The binder covers a mostly helical surface of a DUF3144 domain-containing protein from Gammaproteobacteria. Two stretches of the target, far apart in sequence, make up this surface. One offers a phenylalanine and several aliphatic side chains beside a lysine and an aspartate, while the other offers leucines, a threonine and an asparagine bordered by basic residues.

Target sequence: MTDESTTTKKVEFSEVQDLAKRFIDLANEIKNEGRAPDAINGALMFASCIYATYSAAGNEGYLHDSGVAKVVEVYRRNLATLQKLKKAQSQTDTA

The starting design, a helical minibinder of 64 residues: PSAAEIAEAEAQSAFFNGDYDRLEEILEMLEASGDDSPDTIAVKEMIRKMMQGWKDLLDYFNNQ

Computed backbone of the complex, before any changes:
């Protein structure tokens, strides 16, 4: 038994994946109600901006330009990684 | 800090920065080390799951 009354909680990668699946499910539910994919994506990006600020901002409650740039770079890398995966999958279709 | 703890911290940082290339580099270094301690095995498995994460999400989306 460990004494961890003030344990710093790590964010597990499996939690992030589980949360992402929940957002995908909600987005698909909204799409099935007849909403346009472009509108859904726009809404997700706005929500992401709000939470990125909430997550990363210190006592000031907002990000400076360098903090904004860091958030944008993370998004760019993630989006680029997804495109790399989709290209690889598309190329195996010719088999 | 141990090599496994350093690798874990670097992998966590790379993951949240979207740095997939860095994750692969860390995993390759751990595999090349030949270290089969339980801590190192756990970090390698964590990294493998992180690297698979986008494929799993894409598969999930495609199967909806």
């Amino acid at each position: 038994m460990t004494d961890e009354s003030t344990t710093t909680k790590k964010v597990e990668f499996s939690e992030v994946q589980d949360l992402a699946k929940r957002f995908i499910d909600l987005a698909n539910e909204i799409k099935n109600e007849g909403r346009a994919p472009d509108a859904i994506n726009g809404a997700l990006m706005f929500a992401s901006c709000i939470y990125a600020t909430y997550s990363a901002a210190g006592n000031e409650g907002y990000l400076h330009d360098s903090g904004v740039a860091k958030v944008v770079e993370v998004y760019r890398r993630n989006l680029a990684t997804l495109q790399k995966l989709k290209k690889a999958q598309s190329q195996t279709d010719t088999a | 800090p141990s090599a496994a703890e350093i690798a874990e911290a670097e992998a966590q940082s790379a993951f949240f920065n979207g740095d997939y290339d860095r994750l692969e580099e860390i995993l390759e270094m751990l595999e090349a080390s030949g270290d089969d301690s339980p801590d190192t095995i756990a970090v390698k498995e964590m990294i493998r799951k992180m690297m698979q994460g986008w494929k799993d999400l894409l598969d999930y989306f495609n199967n909806q």

Every structure here is a prediction, and every binding outcome is computed from those structures rather than measured.

In the starting model, the binder's Phe15, Lys49 and Met50 gather around target Phe13, and its Phe15 and Phe16 cover target Val16. Binder Asp19 forms a salt bridge with target Arg77, and binder Tyr20 rests on target Thr81. Along the binder's third helix, Trp54 and Leu58 meet target Leu82, while Leu57 and Tyr60 lie over the target stretch from Ala20 to Asp25. All edits are to the binder, and each mutant is compared with the template, meaning the best design so far.

With Gln12Met/Leu58Tyr, computed binding goes down sharply. In the template, Gln12 on the first helix only grazes target Lys10 and Val11, whereas Leu58 sits against target Leu82. The mutant has no reliable placement on the target, so its contacts cannot be read. A tyrosine may be too bulky for a site where leucine meets leucine, but the two edits cannot be separated.

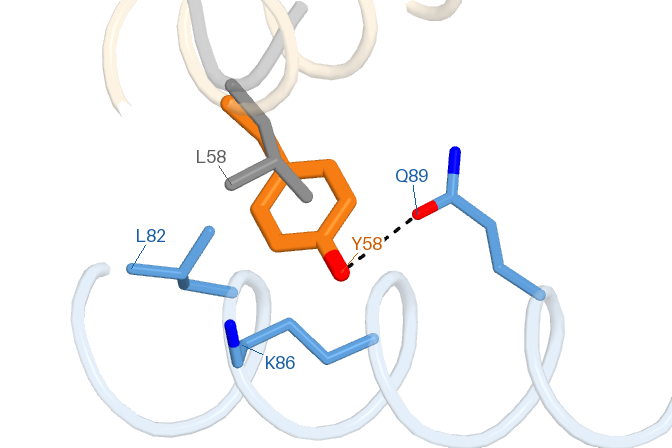
Leu58Tyr is shown with the old side chain in gray, the new one in orange, and target Leu82, Lys86 and Gln89 in blue. These views use one predicted model apiece and draw its polar contacts as dashes; some don't hold up in repeat predictions, and the text doesn't count them.

Lys49Leu/Leu57Phe has a strongly negative predicted effect. Both positions are on the third helix, where Lys49 lies against target Phe13 and Leu57 fits over target Ala20 and Lys21. No dependable pose emerges after the change. Packing over an alanine tends to bring helices close together, so a rigid phenyl ring may lack room, although replacing the flexible lysine could also contribute.

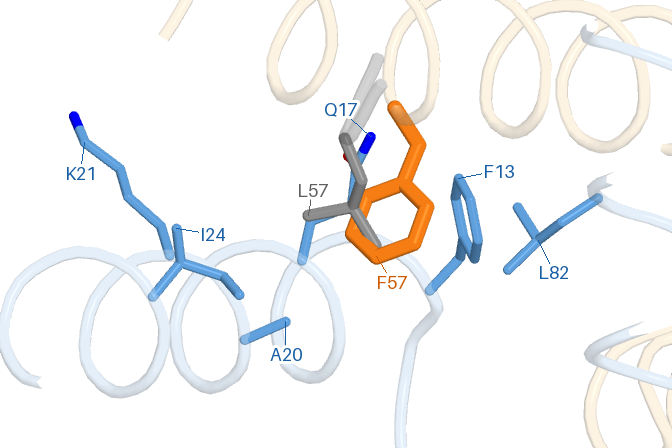
Leu57Phe is shown among target residues including Gln17, Ala20, Lys21 and Ile24.

Computed binding goes down for Gln52Glu/Leu57Phe. Gln52, on the third helix, has no lasting contact with the target, while Leu57 covers target Ala20 and Lys21. The mutant's position is again uncertain. Two losses sharing Leu57Phe cast suspicion on the larger ring, though it is never tested alone.

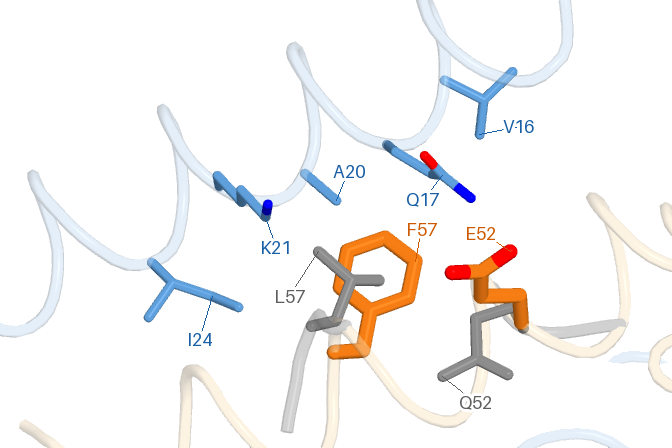
Leu57Phe and Gln52Glu appear with target Val16, Gln17, Ala20, Lys21 and Ile24.

For Gly18Asp/Tyr20Glu, the predicted effect is large and negative. Gly18 sits in the loop after the first helix, just brushing target Val74, Arg77 and Asn78, and Tyr20 starts the second helix against target Thr81. Acidic groups might seem suited to the neighborhood of an arginine, yet the model finds no convincing complex. Crowding at the glycine and loss of the aromatic packing are both plausible causes.

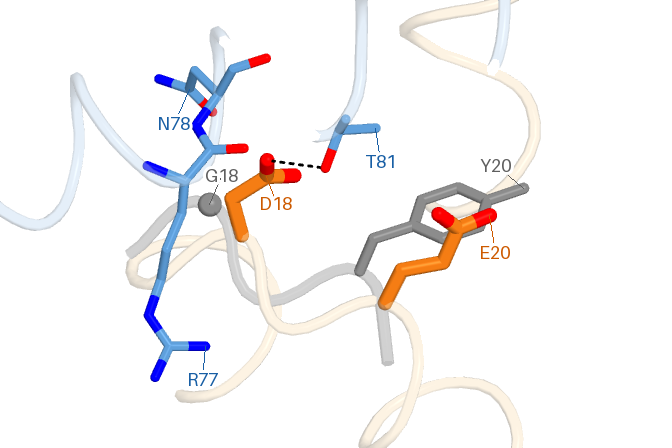
Gly18Asp and Tyr20Glu are drawn beside target Arg77, Asn78 and Thr81.

Lys49Arg leaves computed binding about where it was. The arginine lies against target Phe13 as the lysine does. Both have a long aliphatic stem ending in a positive charge, which probably makes them interchangeable beside this ring. The template keeps its lysine.

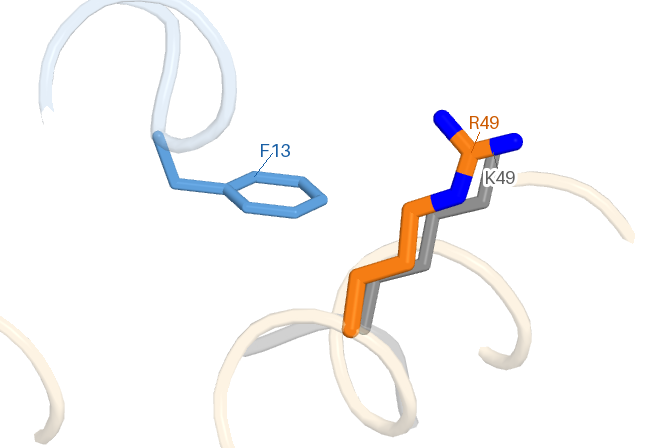
Lys49Arg is shown next to target Phe13.

The predicted effect of Phe16Tyr/Met46Leu is neutral, and neither edit is kept. Phe16, on the first helix, nestles against target Val11 and Val16, whereas the tyrosine only skims those residues and target Val74. At position 46 on the third helix, methionine and leucine both make glancing contact with target Phe13. The contacts do not explain why the looser fit at position 16 carries no apparent cost.

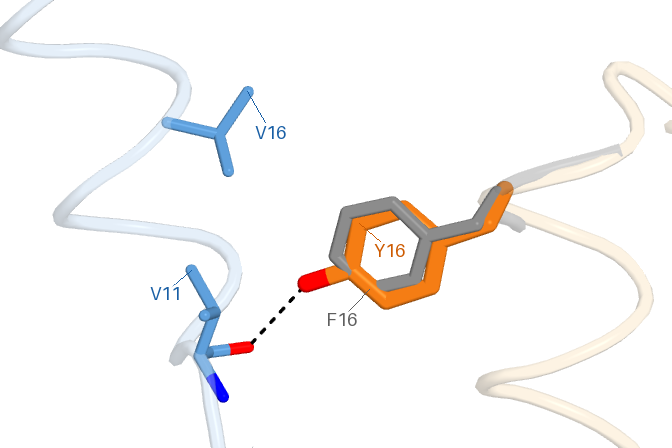
Phe16Tyr is shown with target Val11 and Val16.

Gly18Leu sends computed binding steeply down. The loop glycine lies just within reach of target Val74, Arg77 and Asn78, and with leucine there the binder has no trustworthy pose. Since this edit stands alone, the loss belongs to position 18. There may be no space for a side chain, or the loop may need a backbone conformation that only glycine adopts easily.

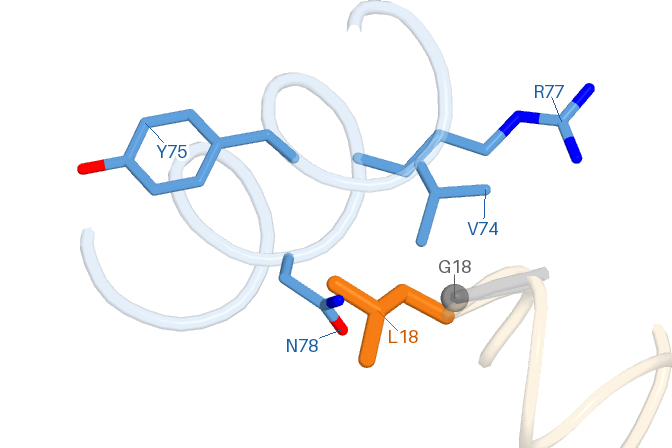
Gly18Leu is laid onto the template's pose, beside target Val74, Tyr75, Arg77 and Asn78.

With Trp54Tyr, computed binding goes up sharply. The tryptophan on the third helix hydrogen-bonds to target Asn78 and presses against that residue, Thr81 and Leu82. Tyrosine preserves all of this and also reaches target Leu85. Elsewhere, binder Tyr20 gains contact with target Leu85, binder Asp21 forms a salt bridge with target Lys84, and binder Met50 makes a backbone hydrogen bond with target Gln17. The smaller ring seems to let the binder settle more closely while still supplying a polar group for the asparagine. This mutant becomes the template.

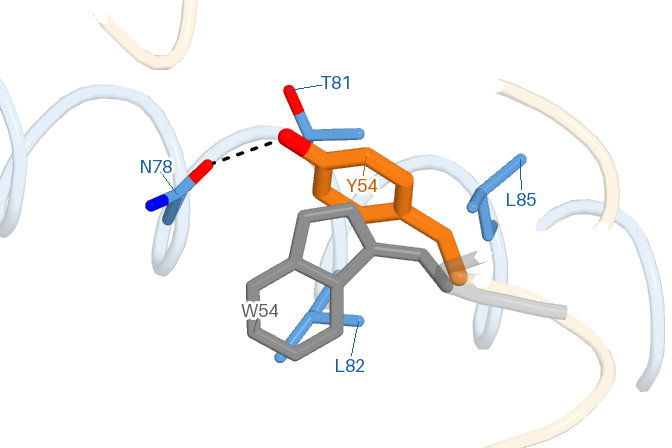
Trp54Tyr is shown with target Asn78, Thr81, Leu82 and Leu85.

Phe16Leu/Tyr60Lys has a markedly negative predicted effect. Leucine gives up the phenylalanine's packing against target Val11 and Val16 and only brushes target Val74. Near the end of the third helix, Tyr60 covers target Lys21, Ile24 and Asp25 and hydrogen-bonds to the aspartate. The lysine keeps contact with target Lys21, forms a salt bridge with Asp25 and makes a backbone hydrogen bond with Asn28, while target Ile24 meets binder Leu57 instead of Phe61. The new polar contacts apparently fail to repay the packing lost at one or both sites.

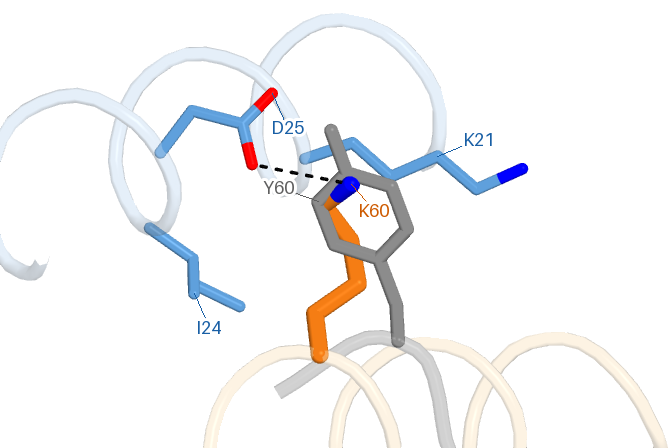
Tyr60Lys is drawn with target Lys21, Ile24 and Asp25.

On making Gly18Gln, computed binding goes far down. The glycine's light contact with target Val74, Arg77 and Asn78 gives way to a complex that cannot be modelled with confidence. A flexible polar side chain fares as poorly as leucine, which suggests that hydrophobicity is not the difficulty.

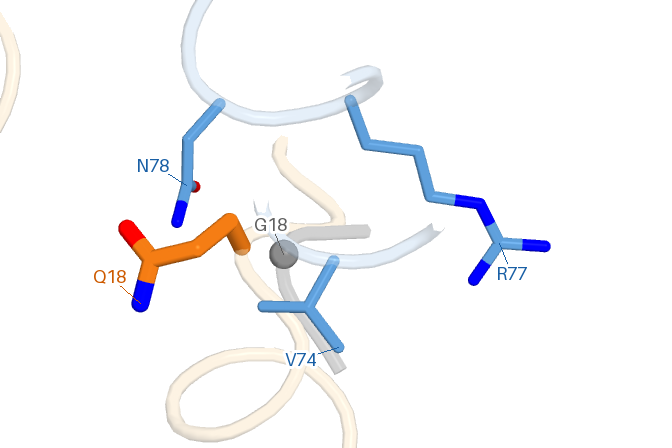
Gly18Gln is superimposed on the template's pose, near target Val74, Arg77 and Asn78.

Met29Arg/Tyr60Arg makes little difference to computed binding, so the template stands. Position 29, on the second helix, has no persistent target contact with either side chain. Arg60 still lies across target Lys21 and Ile24, forms a salt bridge with Asp25 and adds a backbone hydrogen bond with Asn28. Binder Leu57 again replaces Phe61 against target Ile24. Arginine may substitute for tyrosine because it offers both a packing surface and a partner for the aspartate.

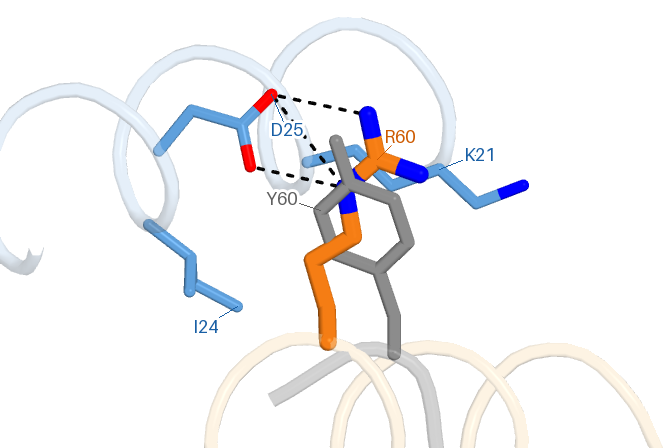
Tyr60Arg appears alongside target Lys21, Ile24 and Asp25.

For Lys55Arg/Tyr60Glu, the predicted effect is strongly negative. Lys55, on the third helix, rests on target Leu85, but the arginine only grazes target Leu85 and Gln89. Glu60 stays against target Lys21 and Ile24, and binder Leu57 gains contact with that isoleucine. However, the glutamate puts a negative charge near target Asp25, where tyrosine offers a hydrogen bond. Repulsion is a likely cause, with the looser contact at position 55 possibly adding to it.

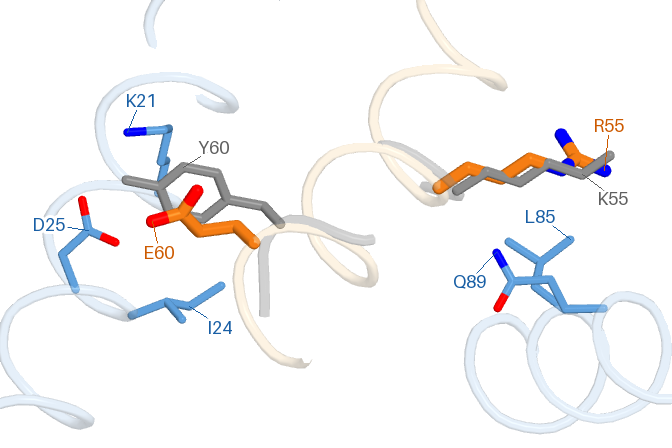
Tyr60Glu and Lys55Arg are shown with target Lys21, Ile24, Asp25, Leu85 and Gln89.

Asp59Glu has no appreciable predicted effect and is not carried forward. The aspartate, on the third helix, makes marginal contact with target Gln89, and the longer glutamate finds no regular partner. That contact appears to matter little in this template.

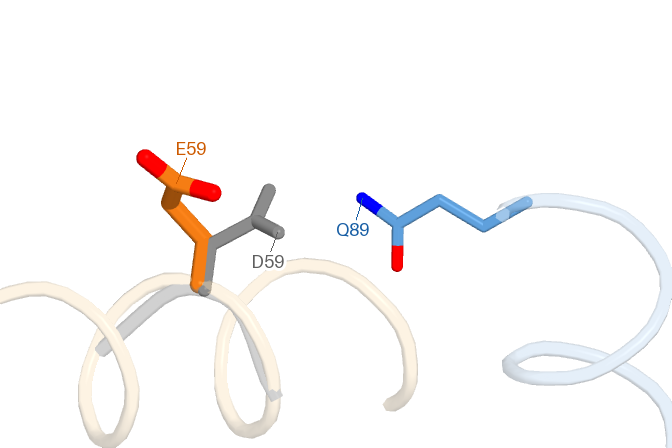
Asp59Glu is shown near target Gln89.

With Gly18Asn, computed binding goes down heavily. In place of the glycine's approach to target Val74, Arg77 and Asn78, there is no well-defined pose. Asparagine is often the best substitute for glycine in unusual turn conformations, so this result tilts the interpretation toward a lack of room, without excluding backbone strain.

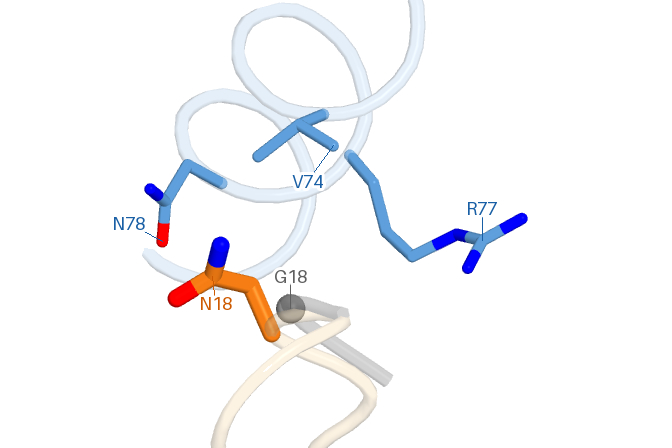
Gly18Asn is drawn with target Val74, Arg77 and Asn78.

The predicted effect of Asp19Gly/Phe61Ala is negative by a wide margin. The template's loop residue Asp19 pairs with target Arg77, and its Phe61, late in the third helix, leans on target Ile24 and Asn28. The edits strip away both the carboxylate and the ring, and the mutant cannot be placed reliably. Either loss could be responsible, as could extra flexibility from a second glycine in the loop.

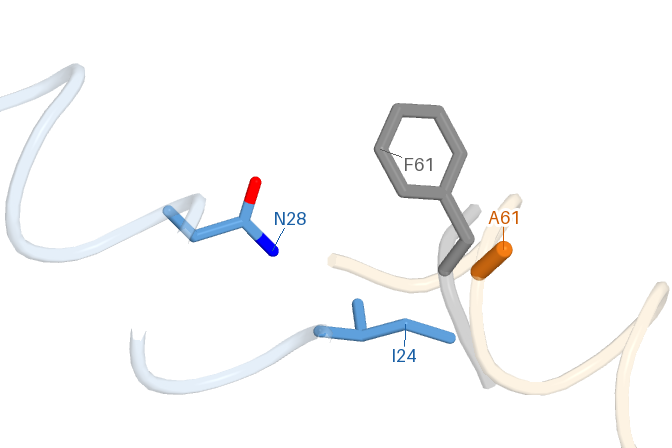
Phe61Ala is shown beside target Ile24 and Asn28.

Phe15Tyr/Phe61Gln has a positive predicted effect. On the first helix, Tyr15 keeps the phenylalanine's contact with target Phe13 but loses that with target Val16. Gln61 exchanges packing against target Ile24 and Asn28 for a hydrogen bond to the asparagine. An amide may suit this polar edge of the site better than a phenyl ring, though neither edit can be credited alone. Both enter the template.

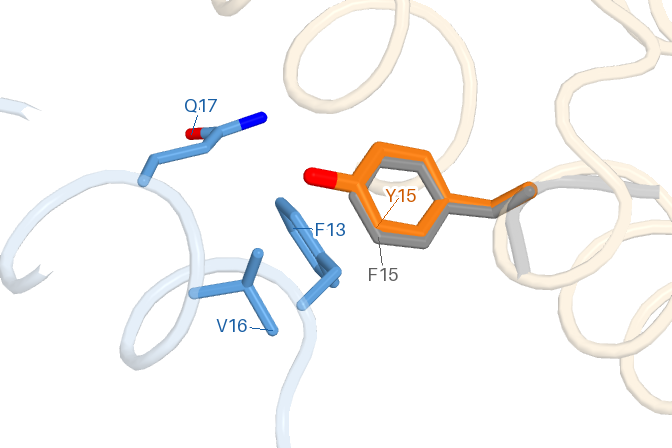
Phe15Tyr appears with target Phe13, Val16 and Gln17.

Computed binding goes up for Gln12Asp/Asn17Asp, and both edits are carried forward. These first-helix positions keep their contacts: residue 12 just reaches target Lys10, and residue 17 makes a backbone hydrogen bond with target Arg77. Binder Phe16 now also meets target Phe13. The added negative charges may complement the nearby lysine and arginine, but no new salt bridge appears, and the share of each edit is unknown.

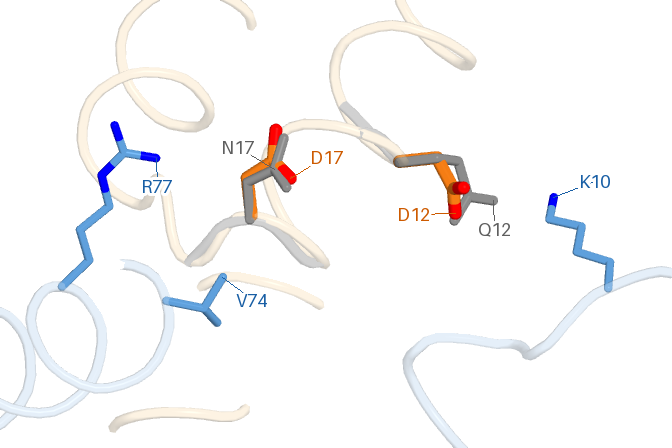
Asn17Asp and Gln12Asp are shown with target Lys10, Val74 and Arg77.

Tyr20Val brings computed binding down. The tyrosine spans target Thr81 and Leu85, whereas the short valine scarcely reaches the threonine. Other contacts disappear too: binder Phe16 leaves target Phe13, binder Asp21 loses its salt bridge with target Lys84, and binder Met50 loses its backbone hydrogen bond with target Gln17. The ring at position 20 therefore seems to help seat the whole binder.

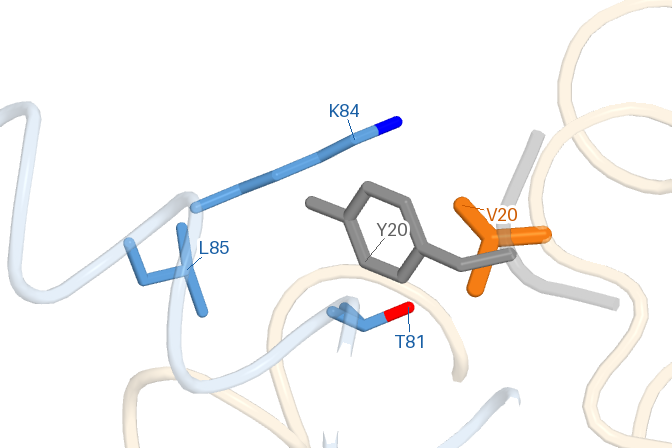
Tyr20Val is drawn with target Thr81, Lys84 and Leu85.

For Tyr20Leu/Tyr60Lys, the predicted effect is severely negative. Leucine holds on to target Thr81 but falls short of Leu85. Lys60 remains against target Lys21 and Ile24 and replaces the tyrosine's packing and hydrogen bond at target Asp25 with a salt bridge. Meanwhile, the binder's unedited Tyr54 loses its packing against target Asn78, Leu82 and Leu85. This loosening at the center may account for the loss, but it cannot be assigned to either edit.

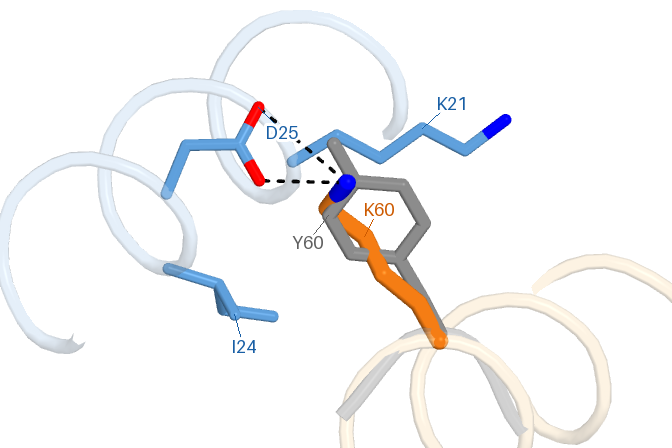
Tyr60Lys is shown against target Lys21, Ile24 and Asp25.

The best design overall carries Gln12Asp/Phe15Tyr/Asn17Asp/Trp54Tyr/Phe61Gln. Its computed binding is far above that of the starting design, and its interface is modelled with confidence.

Its sequence: PSAAEIAEAEADSAYFDGDYDRLEEILEMLEASGDDSPDTIAVKEMIRKMMQGYKDLLDYQNNQ

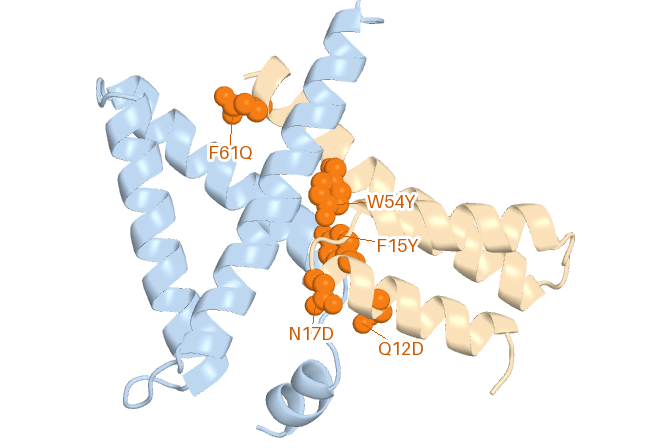
The whole final complex is shown with the target in pale blue, the binder in pale orange, and side chains that differ from the start as orange spheres.

The predictions favor a binder built around Tyr54, which hydrogen-bonds to target Asn78 and fits against target Thr81, Leu82 and Leu85. Tyrosine in place of tryptophan here is the only gain traced to a single edit. Binder Tyr20 and Leu58 extend this patch, and binder Asp21 pairs with target Lys84 at its border. Target Phe13 anchors a second patch, surrounded by the binder's aromatic rings at 15 and 16 and its long side chains at 46, 49 and 50, with lysine or arginine serving equally at 49.

Farther along that target helix, the models prefer leucine at binder position 57, over target Ala20 and Lys21. Position 60 does best with a side chain that covers target Ile24 and complements target Asp25. Tyrosine does so and arginine appears tolerated, whereas lysine occurs only in double mutants with much lower computed binding. Polar residues suit the rim, including binder Gln61 beside target Asn28 and aspartates at 12 and 17 near target Lys10 and Arg77, though this evidence also comes from paired edits.

The predictions argue most clearly against replacing binder Gly18, and also against shortening Tyr20. With less certainty, since these edits came in pairs, they disfavor aromatic rings at binder positions 57 and 58, leucine at 16, trimming positions 19 and 61 together, and an acidic side chain at 60 facing target Asp25.